# Mutating an antibody Fv against a DUF465 domain-containing protein

The target was a DUF465 domain-containing protein from Bacteria candidate phyla: MADSEPLIERLAAENHEFRKLREEHRKYEEELATLNSRGFLSADQQWRVSELKKLKLIAKDRMEVIVRQARAGAHA

The starting antibody Fv, with heavy (H:) and light (L:) chains each numbered sequentially: VH: QVQLQQSGPRLVRPSQTLSLTCAISGDSISNTRYAWSWIRQSPSRGLEWLGRTFMYGDVFNYYAVSVKSRITVNPDTSRNQFTLQLNSVTPEDTALYYCARANMIALPSVYMDYWGQGTLVTVSS VL: QSALTQPASVSGSPGQSITISCTGTSSDVGNGFDVSWYQQHPDKAPKVLLYDDSYRPSGVSSRFSGSKSGNTASLTISGLQAEDQADYHCSSSTPLLSGVFGGGTKLTVL

Folding the sequences together gives this model.
């Protein structure tokens, strides 16, 4: 399916889990951007960057599962 | 069906380590959809979340500030279980202890959908 | 000790609606505050009723509903029944993992 925008808009409107994952993914991106704008990071901040990259990946992976299931399970 | 079965001693002396085990059936501790929590309940403090472990390649552990210096939660994939260790206990640690599966929508936002049966642990000399 | 405040008790008659409040501080429950609600009958483990303020897991009666305004979350039980007599706990599930439960509310069905 090359036309994902309508499905994503529908999921954002109708699927609480998908909406929550998008919200958390955006929060992780914002915190990463803040940390990456600094000239120096402490060891704790470097660890936090690594953690945020993993959390962002997890959120993305779960959203992709939801999209894939919505496509495959037409009603599904 | 998912079930959480608790085990461990019910009487612990002050200054010792409280150790409890939660065995999982019907699901895997390494299921990336879920995290695994310890909660306790006492008449004076009600329900208290203690800690949570989550596996996604690495192990992520989250602990309540009130016990962070004394608590360890360990997953054990070979036995499909997770443990609580609480060091240097005092009578204030007397409580009904629960393990629970945390249904994760996004880390760390969770709710506990399956609970163990509870273990009443008394800390007394 | 609790950052989430609940009334100690509420009561209602069968068939009525009741509401239980859960209020946090802005530092623990600001924007993004996610509230879960649990029902606990005597000698039983808690059972989740709602998560993320208003969402019901499969198998939970639609008589239980939730809302949040500012720092206050509310659980509403409509069509009150005798078996609704129990303790009710709210919990914060914010990204900061404060791990906070309210003090609990005892519901008495008259």
């Amino acid at each position: 399916m090359a036309d994902s925008e309508p499905l994503i808009e529908r999921l954002a409107a109708e699927n609480h889990e998908f909406r929550k994952l998008r919200e958390e993914h955006r929060k992780y991106e914002e915190e990463l951007a803040t940390l990456n704008s600094r000239g120096f990071l402490s060891a704790d901040q470097q660890w936090r960057v690594s953690e945020l990259k993993k959390l962002k990946l997890i959120a993305k992976d779960r959203m992709e599962v939801i999209v894939r299931q919505a496509r495959a399970g037409a009603h599904a | 069906q998912v079930q959480l079965q608790q085990s461990g001693p019910r009487l612990v002396r002050p200054s010792q380590t409280l150790s409890l085990t939660c065995a999982i059936s019907g699901d895997s501790i390494s299921n990336t959809r879920y995290a695994w929590s310890w909660i306790r309940q006492s008449p004076s403090r009600g329900l208290e979340w203690l800690g949570r472990t989550f596996m996604y390649g690495d192990v992520f552990n989250y602990y309540a500030v009130s016990v962070k210096s004394r608590i360890t939660v360990n997953p054990d994939t070979s036995r499909n279980q997770f443990t609580l260790q609480l060091n240097s206990v005092t009578p204030e640690d007397t409580a009904l202890y629960y393990c629970a599966r945390a249904n994760m929508i996004a880390l760390p936002s969770v709710y506990m959908d399956y609970w163990g049966q509870g273990t009443l642990v008394t800390v007394s000399s | 000790q609790s950052a989430l405040t609940q009334p100690a008790s509420v009561s209602g008659s069968p068939g009525q609606s009741i509401t239980i409040s859960c209020t946090g501080t802005s530092s623990d429950v600001g924007n993004g505050f996610d509230v879960s609600w649990y029902q606990q009958h005597p000698d039983k483990a808690p059972k989740v009723l709602l998560y993320d303020d208003s969402y019901r897991p499969s198998g939970v009666s639609s008589r239980f509903s939730g809302s949040k305004s500012g720092n206050t979350a509310s659980l509403t039980i409509s069509g009150l029944q005798a078996e609704d007599q129990a303790d009710y706990h709210c919990s914060s599930s914010t990204p900061l993992l404060s791990g906070v439960f309210g003090g609990g509310t005892k519901l008495t069905v008259l």

All structures and binding effects described here were computed rather than measured.

1. The first design made the mutation L:Tyr55His in CDR-L2, where the tyrosine lay against target His16 and hydrogen-bonded to target Arg19. The predicted verdict was reduced binding, so the starting Fv remained the reference, meaning the best design so far. The variant could not be placed reliably on the target, which left no contacts to explain the result.

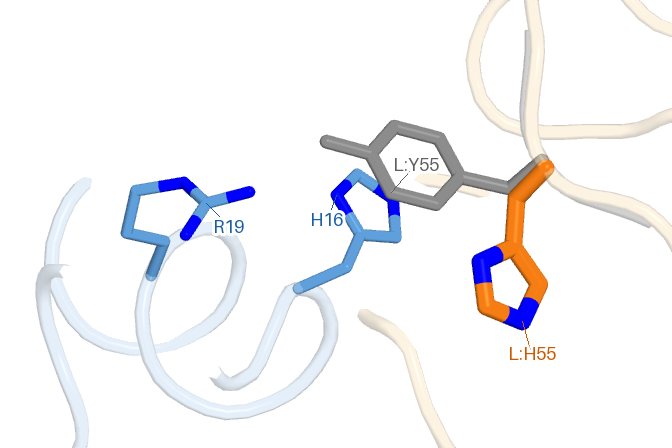
L:Tyr55His overlaid on the reference pose near target His16 and Arg19, with the old side chain gray, the new one orange and target residues blue. Throughout, dashed lines are the polar contacts of just the one model drawn; the description keeps to bonds found in a majority of the models.

2. H:Leu107Phe/L:Tyr51Trp/L:Asp52Gly altered both chains. H:Leu107 had touched target Leu55 and made a backbone hydrogen bond to target Tyr28. L:Asp52 had hydrogen-bonded to target His16, which L:Tyr51 only grazed. Placed in the reference, the mutations seemed unfavorable to predicted binding. No trustworthy pose emerged, and the blame could not be divided among them.

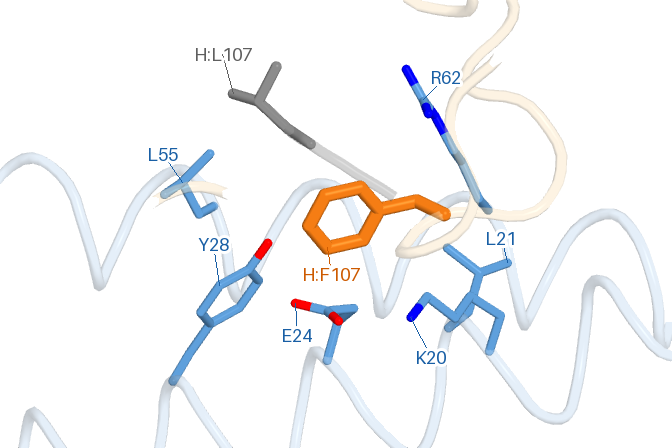
H:Leu107Phe overlaid on the reference pose, with target Lys20, Leu21, Glu24, Tyr28, Leu55 and Arg62.

3. H:Pro108Glu replaced a CDR-H3 proline that only brushed target Tyr28. Predicted affinity rose sharply, and this design became the reference. The glutamate lay against Tyr28 and hydrogen-bonded to it, while its backbone and that of H:Leu107 bonded to target Glu24. Proline has neither a backbone NH nor a polar side chain, so supplying both probably outweighed the contacts lost elsewhere, including the H:Leu107 backbone bond to Tyr28.

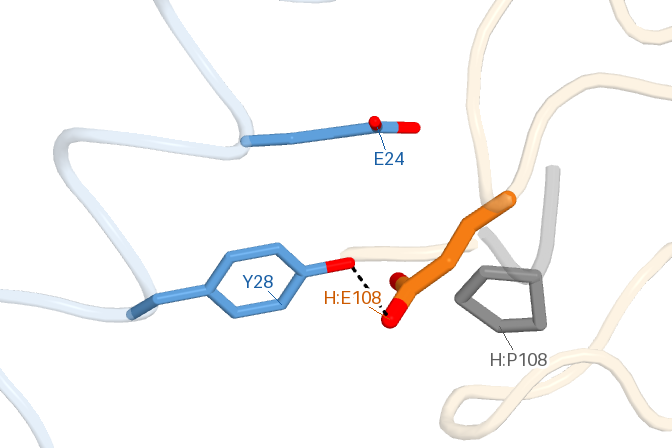
H:Pro108Glu with target Glu24 and Tyr28.

4. H:Arg33Ile/H:Phe54Tyr/H:Glu108Thr changed that new glutamate, along with an arginine salt-bridged to target Glu17 and a phenylalanine resting on target Ile58. The computed verdict was weaker binding. H:Thr108 bonded to target Glu24 but let go of Tyr28, H:Ile33 could form no salt bridge, and H:Tyr54 hardly reached Ile58. Any of these losses could have mattered.

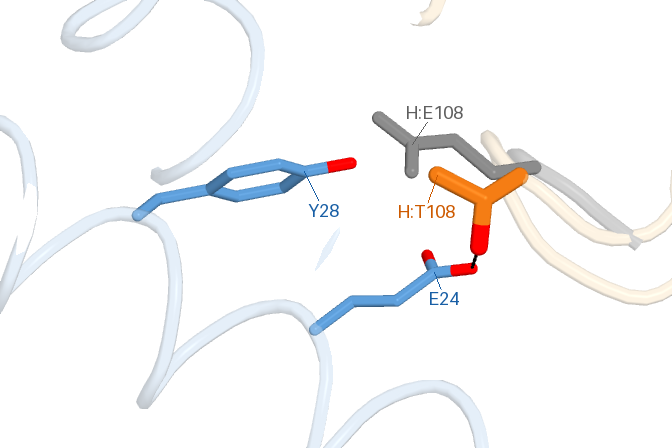
H:Glu108Thr with target Glu24 and Tyr28.

5. In H:Ser109Arg/L:Gly32Trp/L:Tyr55Ala, the serine had skimmed target Lys20 and Glu24, the glycine had skimmed target Lys27, and the tyrosine had by now been hydrogen-bonding to target His16. The combination appeared to hurt modelled binding. H:Arg109 gained a salt bridge to target Glu23 but sat near the positive Lys20, and L:Trp32 covered Glu23 and Lys27. L:Ala55 lost hold of the target. That loss, or the charge repulsion, may have outweighed the added contacts.

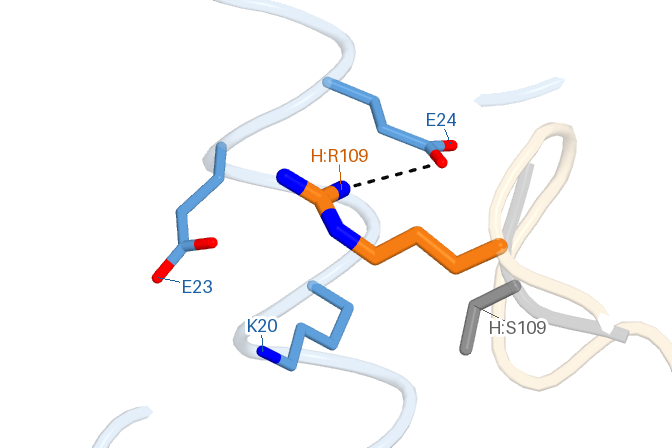
H:Ser109Arg with target Lys20, Glu23 and Glu24.

6. H:Asp58Glu lengthened a CDR-H2 aspartate that had paired with target Lys54 in the starting Fv but had no stable contact in the reference. Predicted affinity went up, making this the new reference. The glutamate lay along Lys54 and formed a salt bridge with it, and H:Ile105 regained a contact with target Glu17. Restoring the charge pair was the likely benefit.

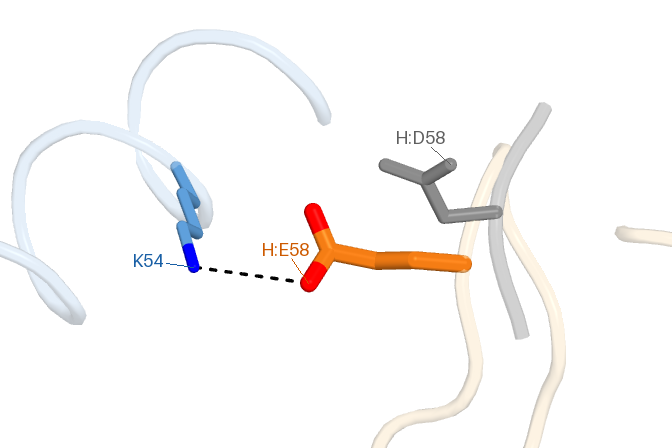
H:Asp58Glu with target Lys54.

7. H:Ile29Val/H:Arg33Asn/H:Ala106Ser replaced an isoleucine with no lasting target contact, the arginine paired with target Glu17, and an alanine nestled against target Lys20 and Leu21. The verdict was essentially unchanged predicted binding, and the reference stayed. H:Ser106 kept the alanine's contacts and added a hydrogen bond to target Glu24, while H:Asn33 gave up the salt bridge. A gain and a loss may have cancelled.

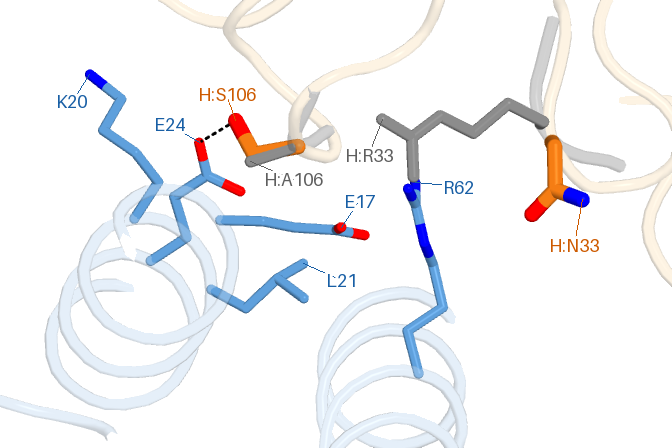
H:Ala106Ser and H:Arg33Asn with target Glu17, Lys20, Leu21, Glu24 and Arg62.

8. H:Arg33Asn was then made alone, removing an arginine that paired with target Glu17 but also lay near the like-charged target Arg62. By itself, it seemed unfavorable to computed binding. The salt bridge disappeared, as did the backbone bond from H:Ile105 to Arg62. The arginine was apparently worth its repulsion, and one or both companion mutations in design 7 had probably offset its removal.

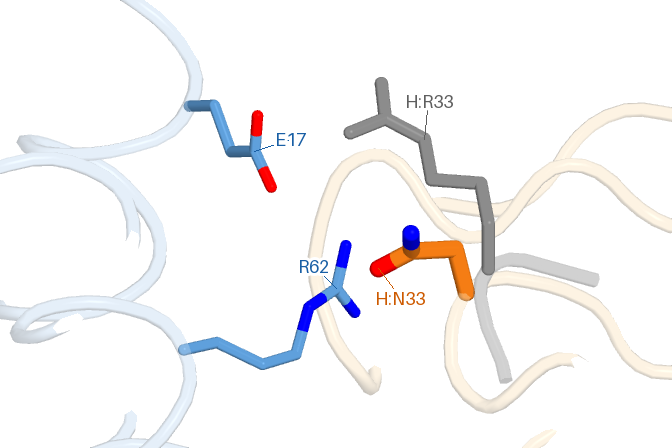
H:Arg33Asn with target Glu17 and Arg62.

9. H:Ala106Ser/L:Thr94Leu/L:Leu96His changed the alanine beside target Lys20 and Leu21, plus two CDR-L3 residues: a threonine without a stable contact and a leucine touching target Tyr28. Expected affinity improved, and all three mutations entered the reference. H:Ser106 again bonded to target Glu24, and H:Glu108 gained a salt bridge to target Lys27. L:Leu94 found no partner, and L:His96 only grazed target Arg48. A small hydroxyl reaching a carboxylate was a plausible source of the gain, though no design isolated it.

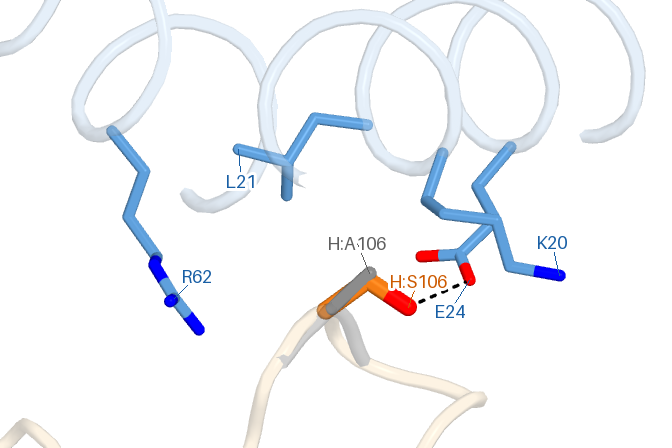
H:Ala106Ser with target Lys20, Leu21, Glu24 and Arg62.

10. H:Arg33Lys/H:Met104Glu/L:Asp34Trp replaced the arginine paired with target Glu17, a methionine whose backbone bonded to target Arg62, and an aspartate paired with target Lys20. The predicted verdict was greatly reduced binding. H:Glu104 kept the backbone bond, but H:Lys33 failed to engage Glu17 despite its charge. L:Trp34 leaned on target His16 and Lys20 with no charge to offer. Losing both salt bridges was the likely cost.

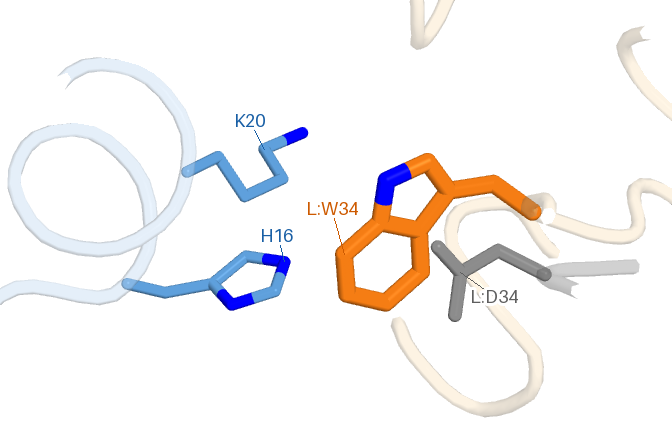
L:Asp34Trp with target His16 and Lys20.

11. H:Ile105Tyr enlarged a CDR-H3 residue that held target Arg62 through its backbone. In the reference, it appeared detrimental to predicted binding. The ring reached target His16 and Lys20, but the backbone bond went, H:Ser106 slipped off target Leu21, and H:Leu107 left target Tyr28. Accommodating the ring may have disturbed its neighbors in the loop.

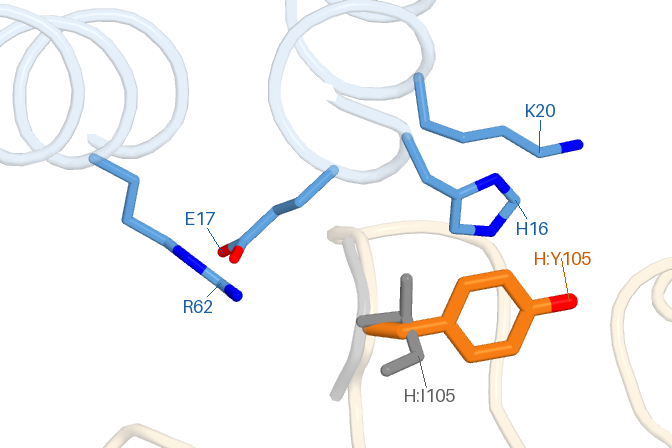
H:Ile105Tyr with target His16, Glu17, Lys20 and Arg62.

12. H:Arg33Tyr/H:Ile105Tyr/H:Leu107Arg combined the same tyrosine with changes to the partner of target Glu17 and to a leucine seated among target Tyr28, Leu55, Ile58 and Ala59. Computed affinity fell steeply. Both tyrosines found contacts, although H:Tyr33 offered Glu17 a hydrogen bond in place of a salt bridge. Of the leucine's packing partners, H:Arg107 retained only Leu55, and H:Phe60 lost target Lys54 and Ile58. Putting a charge into a largely nonpolar patch probably contributed.

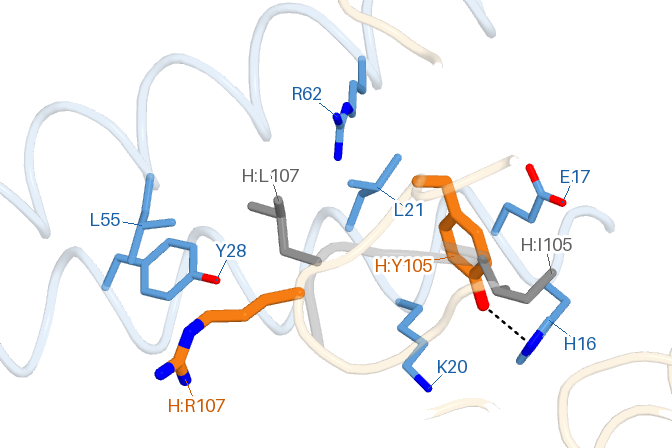
H:Leu107Arg and H:Ile105Tyr with target His16, Glu17, Lys20, Leu21, Tyr28, Leu55 and Arg62.

13. H:Glu108Phe replaced the glutamate that hydrogen-bonded to target Tyr28 and paired with target Lys27 while sitting near the like-charged target Glu24. The modelled verdict was much weaker binding. Phenylalanine kept the backbone bond to Glu24 and still lay against Glu24 and Tyr28, but lost the side chain's hydrogen bond and salt bridge. Those polar links seemed to matter far more than relief from repulsion.

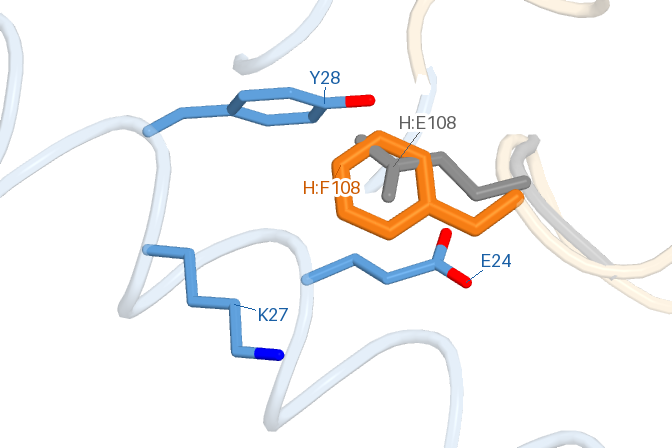
H:Glu108Phe with target Glu24, Lys27 and Tyr28.

14. L:Asp52Tyr exchanged the CDR-L2 aspartate that touched and hydrogen-bonded to target His16. The swap looked unfavorable to predicted binding. The tyrosine rested on target His16 and Lys20 without that hydrogen bond, and CDR-H3 lost contacts with target Lys27, Tyr28 and Arg62. The larger ring may have shifted how the whole Fv sat.

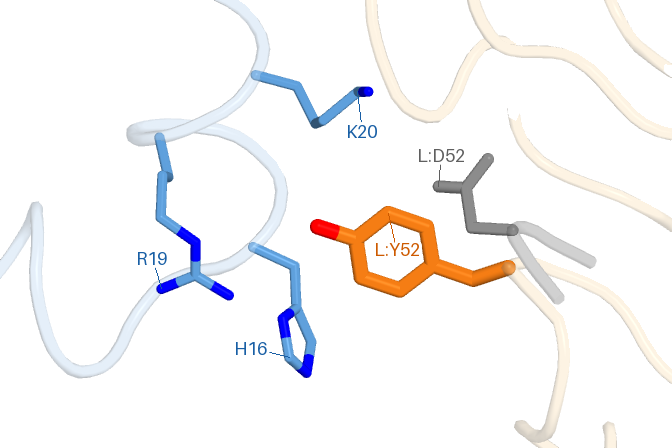
L:Asp52Tyr with target His16, Arg19 and Lys20.

15. H:Glu108Asn put a shorter, neutral amide in place of the glutamate linked to target Lys27 and Tyr28. Predicted affinity went down. Asparagine kept the packing and backbone bond with target Glu24 but reached neither Lys27 nor Tyr28. Polarity alone was apparently insufficient without glutamate's length and charge.

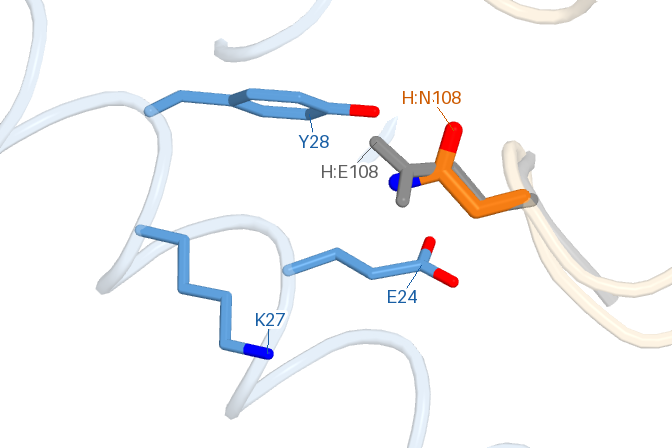
H:Glu108Asn with target Glu24, Lys27 and Tyr28.

16. H:Ile105His/L:Asp52Gln/L:Leu97Ile changed residues that had, respectively, bonded to target Arg62, bonded to target His16 and rested on target Leu55. The verdict was a large drop in computed binding. H:His105 engaged target Glu17 but lost Arg62, L:Gln52 touched His16 without a hydrogen bond, and L:Ile97 scarcely met Leu55. Each mutation weakened an existing contact, and the costs may have added up.

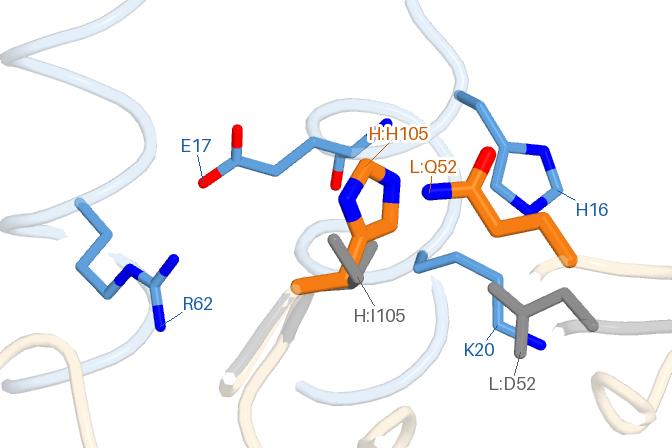
H:Ile105His and L:Asp52Gln with target His16, Glu17, Lys20 and Arg62.

17. H:Glu58Asp returned the glutamate paired with target Lys54 to the original aspartate. In this reference, the reversal seemed inconsequential for predicted binding, and glutamate was retained. Aspartate lost the packing against Lys54 but made the salt bridge, which it had lacked just before design 6. This suggested that the charge pair mattered more than side-chain length.

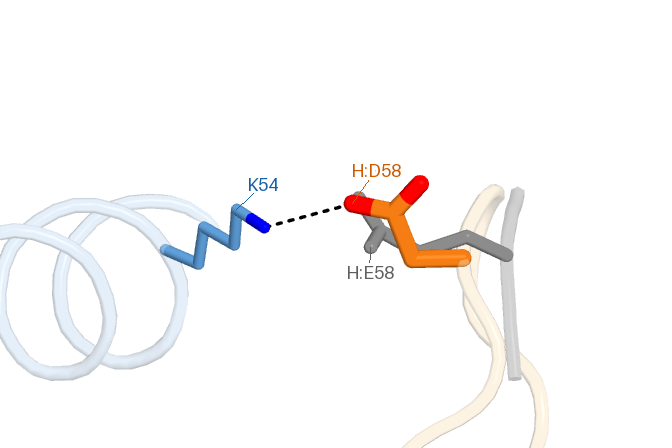
H:Glu58Asp with target Lys54.

18. H:Phe60Ile/H:Ser109Trp/L:Asn31Glu replaced a phenylalanine lying across target Lys54 and Ile58, a serine grazing target Lys20 and Glu24, and an asparagine grazing target Lys27. Expected affinity declined. H:Ile60 moved to target Leu55, H:Trp109 leaned on Lys20, and L:Glu31 landed near the like-charged target Glu23. H:Tyr62 also lost its hydrogen bond to target Glu51. Altered packing and repulsion were both plausible causes.

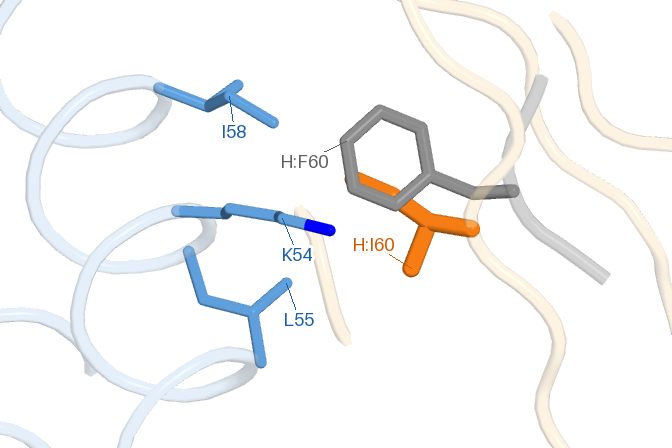
H:Phe60Ile with target Lys54, Leu55 and Ile58.

The best overall was design 9, which carried H:Asp58Glu/H:Ala106Ser/H:Pro108Glu/L:Thr94Leu/L:Leu96His. It had a confidently modelled interface and was predicted to bind far better than the starting Fv.

Its sequence was: VH: QVQLQQSGPRLVRPSQTLSLTCAISGDSISNTRYAWSWIRQSPSRGLEWLGRTFMYGEVFNYYAVSVKSRITVNPDTSRNQFTLQLNSVTPEDTALYYCARANMISLESVYMDYWGQGTLVTVSS VL: QSALTQPASVSGSPGQSITISCTGTSSDVGNGFDVSWYQQHPDKAPKVLLYDDSYRPSGVSSRFSGSKSGNTASLTISGLQAEDQADYHCSSSLPHLSGVFGGGTKLTVL

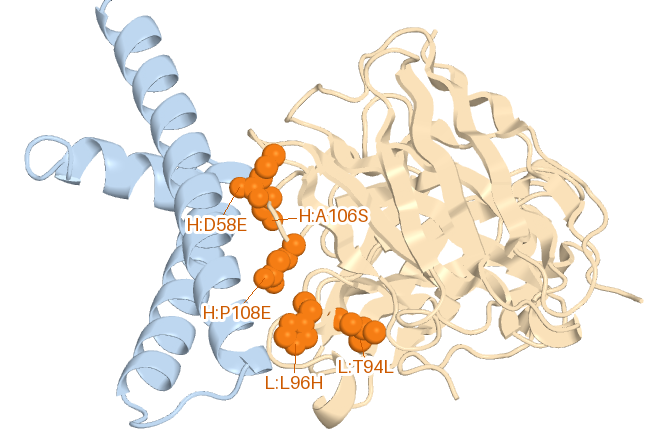
The final complex, with the target pale blue, the binder pale orange and side chains that differ from the start as orange spheres.

The predictions favored a binder centered on CDR-H3. The clearest preference was for H:Glu108, which reached target Lys27 and Tyr28 and outperformed proline, phenylalanine and asparagine. Beside it, nonpolar H:Leu107 filled the patch formed by target Tyr28, Leu55, Ile58 and Ala59, and small H:Ser106 bonded to target Glu24, though both positions were only varied in combinations. The backbones of H:Met104 and H:Ile105 held target Arg62.

Around that loop, the models favored complementary charges: H:Arg33 for target Glu17, either acidic residue at H:58 for target Lys54, and L:Asp34 for target Lys20. The best design also kept heavy-chain aromatics against target Ile58, and hydrogen bonds from L:Asp52 and L:Tyr55 to target His16. The predictions argued against bulky rings at H:105, H:108 and L:52, less directly against a charge at H:107, and generally against trading an established salt bridge or hydrogen bond for extra contact surface.